Mutating a nanobody against bacterial dephospho-CoA kinase

The target was bacterial dephospho-CoA kinase.

Target sequence: MKIIGIGGMNGSGKDTVAKYLSEKFGFLNASATEMFLEELKKRGWPPDRESKRKLSAEWRREFGLGVIVDKGVELFNADPKKYKGLAVGSLRNPGEADRVHELGGIMLWVDAEPSIRYERIQKNLAERKGTHVEENKTFEEFLAEEKAEMKHSGDAATLSMGDVKARADITLDNSANVDSFKKTIEKALAAYL

Starting nanobody, with both chains numbered sequentially rather than by an antibody scheme: QVQLVESGGGSVQAGGSLRLSCAASGTTLKIFVVGWFRQAPGKEREGVAALFVNSGYTYYADSVKGRFTVSLDNAKNTVYLQMNSLKPEDTALYYCAALFLDGGTIRGGEDDLYWGQGTQVTVSA

All structures and binding effects described here came from computation, and none was measured.

The first design carried Y57N/T105L and was predicted to bind worse than the start. In the binder's CDR2 loop, Y57 had rested against the target's H101, G105, I106 and D169 and hydrogen-bonded to the backbone of target G104 and G105. The shorter asparagine bonded to H101 and D169 but reached none of the rest. In CDR3, leucine kept threonine's contacts with target T171 and D173. The lost coverage at 57 was a plausible cause, though the mutations were not separated.

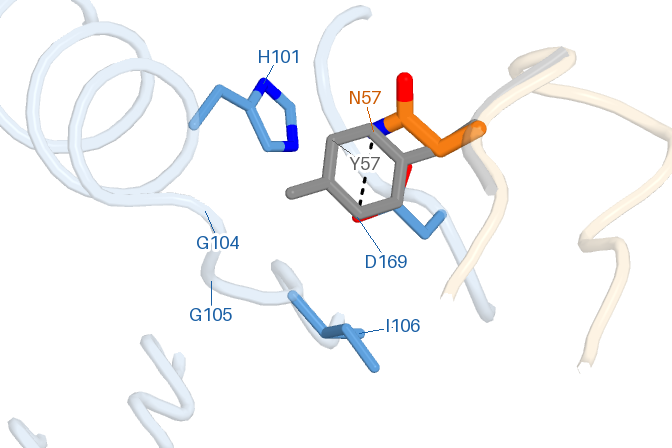
Y57N beside target H101, G104, G105, I106 and D169, with the old side chain gray, the new one orange and target residues blue. In every panel, a dashed line is a polar contact in that particular model; the text follows the consensus of the predictions, so the two can differ.

Predicted affinity after D111A, in CDR3, improved. The binder held target K187 through its backbone here, so alanine kept that hydrogen bond. Nearby, binder L99 gained contact with target A188, and the bond to target T184 passed from binder G108 to G109. Removing the charge may have let the loop settle differently. This became the best design so far.

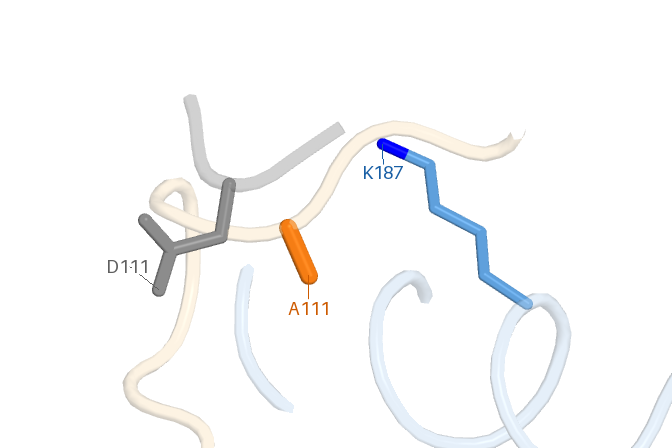
D111A beside target K187.

According to the prediction, G104R made the binder no better or worse at holding the target. Glycine and arginine alike only grazed target T171, so the added side chain apparently found no partner. It was not kept.

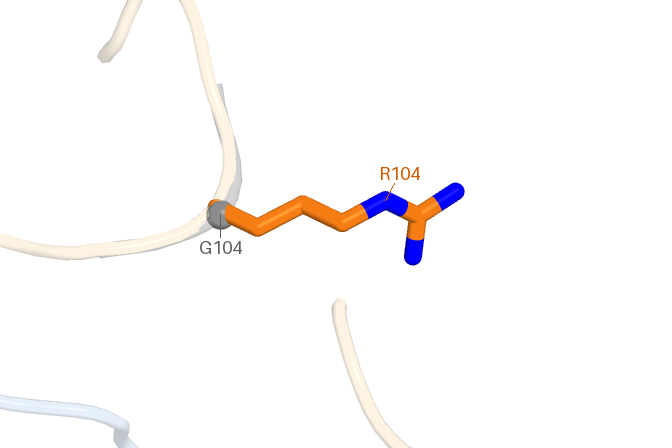
The binder's G104R, with no target residue close enough to draw.

With Y57R/Y59R in CDR2, the binder was expected to bind better. R57 gave up tyrosine's contacts with target G104, G105 and I106, but formed a salt bridge with D169 and a hydrogen bond to H101. R59 kept tyrosine's contact with target Y192 and added hydrogen bonds to the backbone of target H101, G104 and G105. Arginine's long, positive side chain suits both an acidic partner and exposed backbone carbonyls. The pair joined D111A in the best design so far.

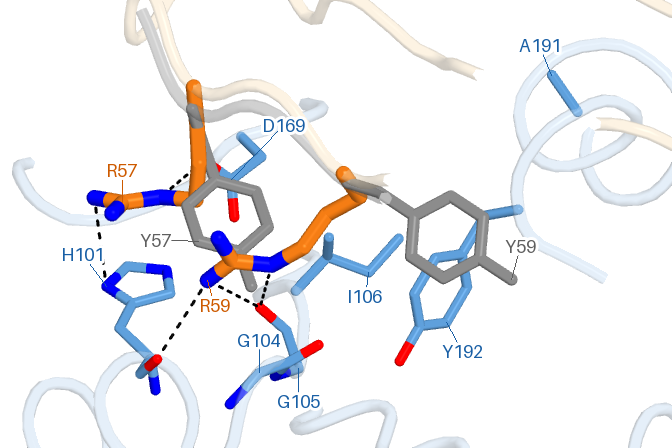
Y57R/Y59R among target H101, G104, G105, I106, D169, A191 and Y192.

Predicted affinity fell after F52I in CDR2. Isoleucine still met phenylalanine's target partners, I106, D169 and I170, and added Y192. However, binder F37 and A50 lost touch with target A190 and A191 respectively, and R59 lost its bond to H101. The flat ring may have seated its neighbours better than a branched chain could.

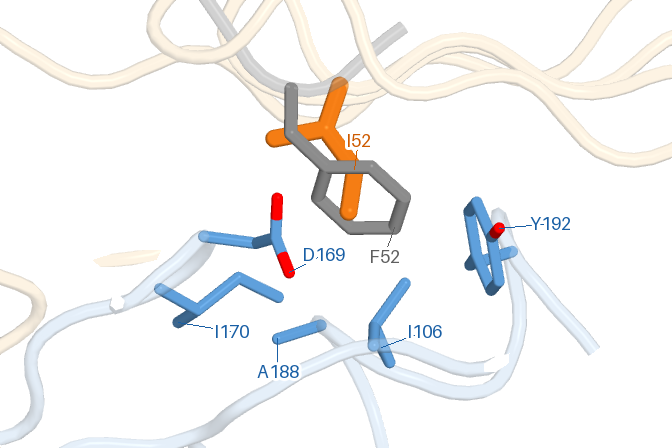
F52I among target I106, D169, I170, A188 and Y192.

According to the prediction, G104S left the binder's hold about the same. Serine, like glycine, only brushed target T171. Backbone bonds from binder G108 to target D173 and from G109 to T184 disappeared without evident cost. Glycine stayed.

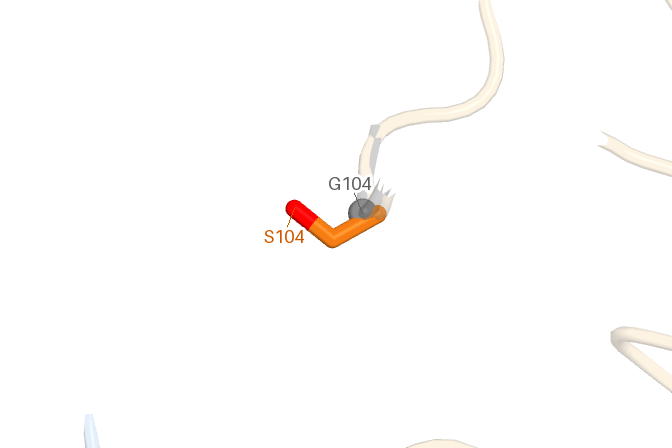
The binder's G104S, with no target residue near enough to show.

With G104T/L113M, both in CDR3, the binder was predicted to bind about equally well. Threonine remained at the fringe of target T171. Methionine, a flexible hydrophobic residue close to leucine in size, preserved the contact with target K187 and also reached A190, while binder I106 slipped off target L172. Neither mutation was carried forward.

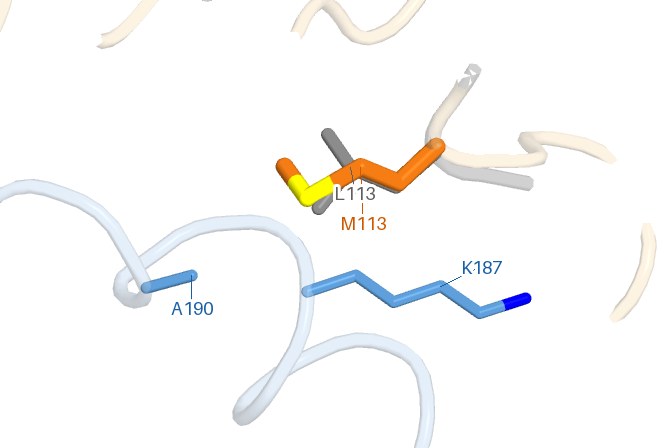
L113M beside target K187 and A190.

Computed affinity after R57F dropped sharply. The ring lay against target H101, G104, G105, I106 and D169, but could supply neither the salt bridge to D169 nor the hydrogen bond to H101. Binder R59 also lost its bonds to target H101 and G105. Broader contact apparently could not replace these polar interactions.

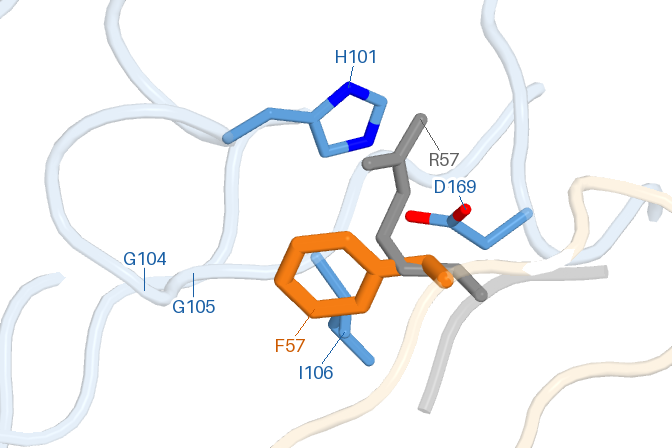
R57F among target H101, G104, G105, I106 and D169.

According to the prediction, S55E/G104D made the binder far worse at holding the target. No reliable bound arrangement emerged, so the new contacts were unknown. S55, in CDR2, had hydrogen-bonded to target D169, and glutamate there would bring like charges together. Because binder position 104 had tolerated other residues, S55E was the likelier cause, although an effect of the aspartate could not be excluded.

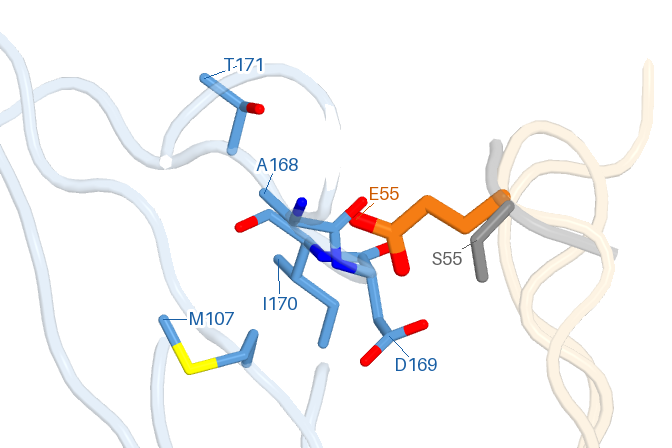
S55E laid onto the earlier design's pose, near target M107, A168, D169, I170 and T171.

With I106T/A111V in CDR3, the binder was expected to bind far worse. Binder I106 had paired its backbone with target T171 and D173, along a strand, while nestling against L172 and T184. The smaller, polar threonine retained only a hydrogen bond to the D173 backbone. Valine kept the backbone bond to target K187 and added contact with T184. Losing the isoleucine anchor seemed the stronger explanation, but neither mutation was tested alone.

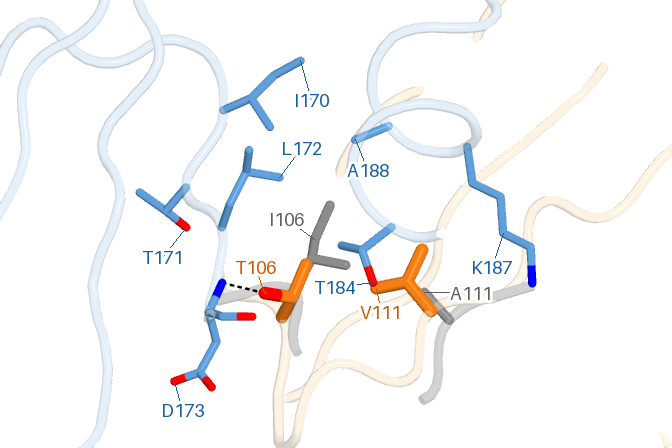
I106T/A111V among target I170, T171, L172, D173, T184, K187 and A188.

Predicted affinity after F52M was greatly reduced. Methionine kept target D169 and I170 and reached Y192, but left target I106. Binder F37 lost target A190, and R59 lost bonds to target H101 and G104. As with isoleucine, hydrophobicity alone seemed insufficient, pointing to a need for the ring's shape.

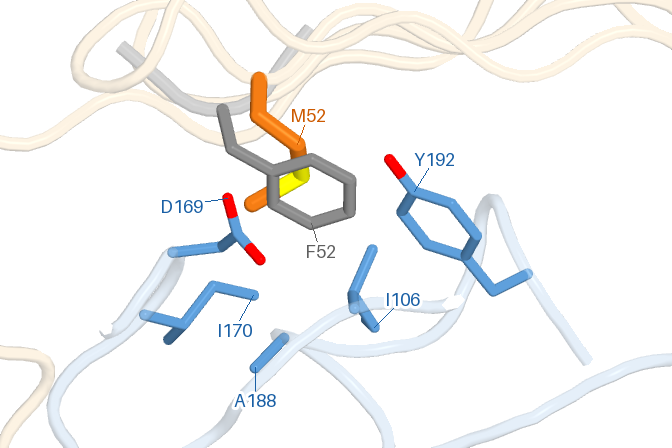
F52M among target I106, D169, I170, A188 and Y192.

According to the prediction, L113W greatly weakened the binder's hold. Where leucine had leaned on target K187, tryptophan hydrogen-bonded to that residue's backbone and spread onto A191 and Y192. Meanwhile binder F37 and A50 lost their contacts with target A190 and A191. The bulky ring probably won its place by displacing the binder from this helix.

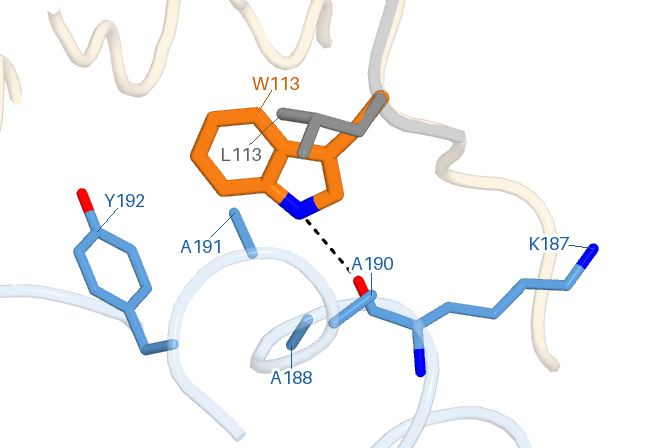
L113W near target K187, A188, A190, A191 and Y192, with the old binder laid onto the new pose.

With L99I/L113F in CDR3, the binder was predicted to bind worse. L99 had touched target K187 and A188, whereas isoleucine reached only K187. F113 traded target K187 for A190. Either change could have loosened the fit along the helix, and the result was consistent with aromatic rings suiting 113 poorly.

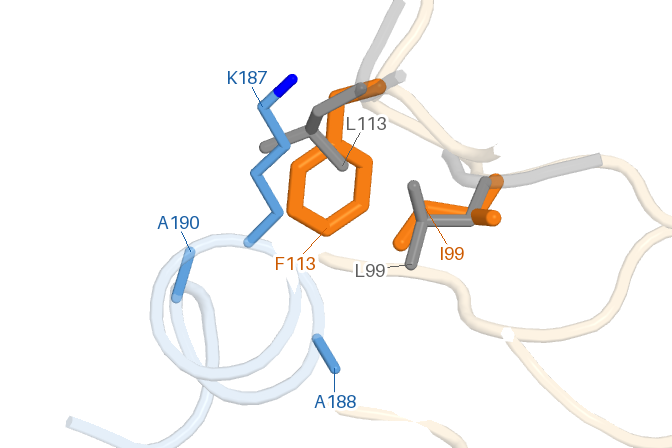
L99I/L113F beside target K187, A188 and A190.

Computed affinity after T105A declined. Threonine had spanned target T171, L172 and D173, while alanine touched only T171, and binder G108 lost its backbone bond to D173. Alanine was probably too small to cover this stretch of strand.

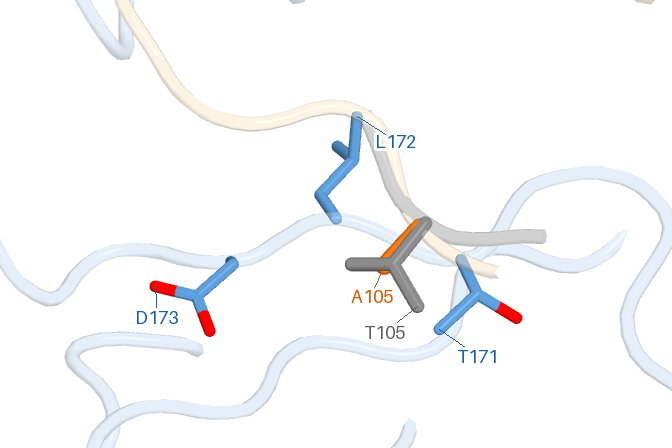
T105A beside target T171, L172 and D173.

According to the prediction, D112Q in CDR3 made the binder worse at holding the target. Aspartate had formed a salt bridge with target K187, and neutral glutamine found no lasting contact. Binder R59, G108 and G109 also lost hydrogen bonds. Unlike the aspartate once at 111, this one had engaged the lysine through its charge, which likely explained the different outcome.

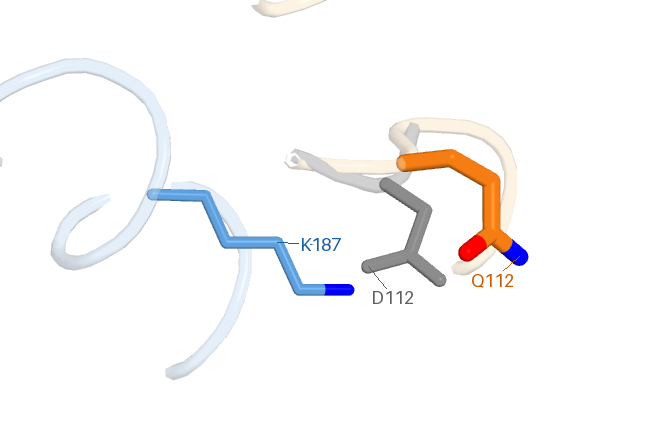
D112Q beside target K187.

With T105I/G108L in CDR3, the binder was expected to bind worse. Isoleucine kept target T171 and D173 but missed L172. L108 touched target A176 and S180 in place of glycine's backbone bond to D173, and binder G109 and A111 lost their bonds to T184 and K187. A side chain at 108 may have distorted the loop, though every design replacing T105 had also fared worse.

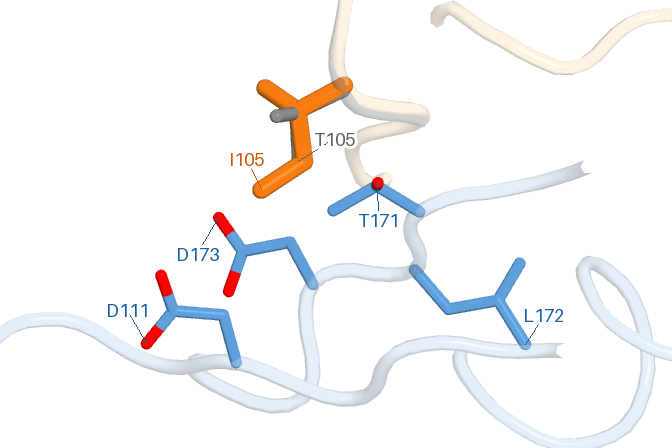
T105I beside target D111, T171, L172 and D173.

Predicted affinity after R57Y, which restored the starting residue, fell steeply. Tyrosine again covered target H101, G105, I106 and D169 and bonded to the G105 backbone, but the salt bridge was gone, and both R57's and R59's bonds to H101 were lost. Together with R57F, this showed that arginine at 57 mattered in its own right when R59 was present, probably through its charge.

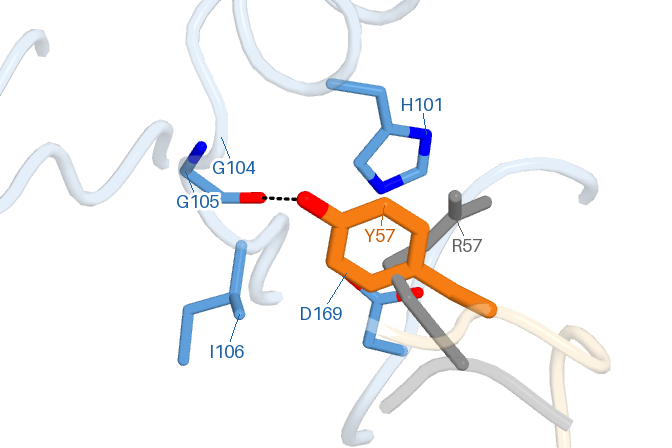
R57Y among target H101, G104, G105, I106 and D169.

According to the prediction, R59F/D112E weakened the binder's hold. Phenylalanine lay against target G104, G105, I106 and Y192 but could not make arginine's hydrogen bonds to the backbone. Glutamate kept aspartate's charge yet scarcely reached target K187, suggesting that geometry mattered too. Both mutations removed polar interactions, so their shares of the loss remained unresolved.

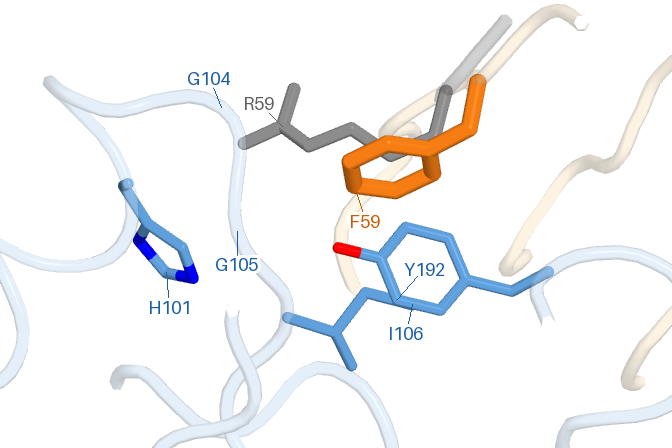
R59F among target H101, G104, G105, I106 and Y192.

The best design overall carried Y57R/Y59R/D111A. It was predicted to bind far better than the start, with a confidently modelled interface.

Final sequence: QVQLVESGGGSVQAGGSLRLSCAASGTTLKIFVVGWFRQAPGKEREGVAALFVNSGRTRYADSVKGRFTVSLDNAKNTVYLQMNSLKPEDTALYYCAALFLDGGTIRGGEADLYWGQGTQVTVSA

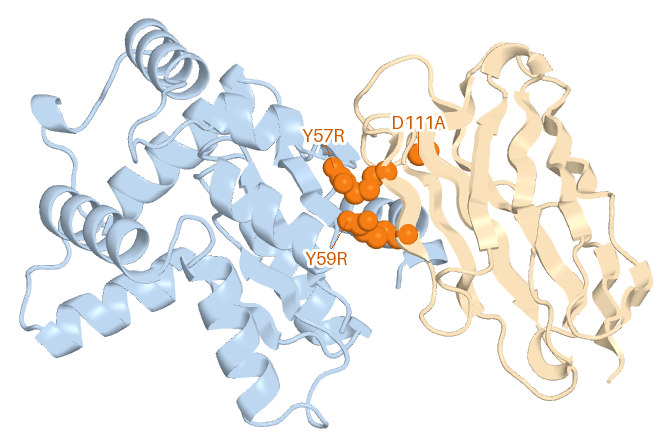
The whole final complex, with the target pale blue, the binder pale orange and side chains differing from the start as orange spheres.

Around target H101 and D169, the predictions favored polar partners from CDR2: arginine at binder 57 for the salt bridge, arginine at 59 for the target backbone, and a small hydrogen-bonding serine at 55. Beside them, they favored phenylalanine at 52 against target I106 and I170. Along the target strand from T171 to D173, they favored CDR3 pairing backbone to backbone, with threonine at 105, hydrophobic isoleucine at 106 and glycine at 108. At the target helix bearing K187, they favored aspartate at 112, alanine at 111, leucine at 99 and leucine or methionine at 113, leaving room for framework F37 and CDR2 A50 to meet target A190 and A191. Binder position 104 contributed little. The evidence at 55, 59, 99, 106 and 108 came only from paired mutations and was less certain.

The predictions argued against aromatic residues at binder 57 or 113, aliphatic replacements for F52, shrinking T105, neutralizing D112 and, more tentatively, placing an acid beside target D169. New contacts were a poor bargain when they displaced the salt bridges and close fit already in place.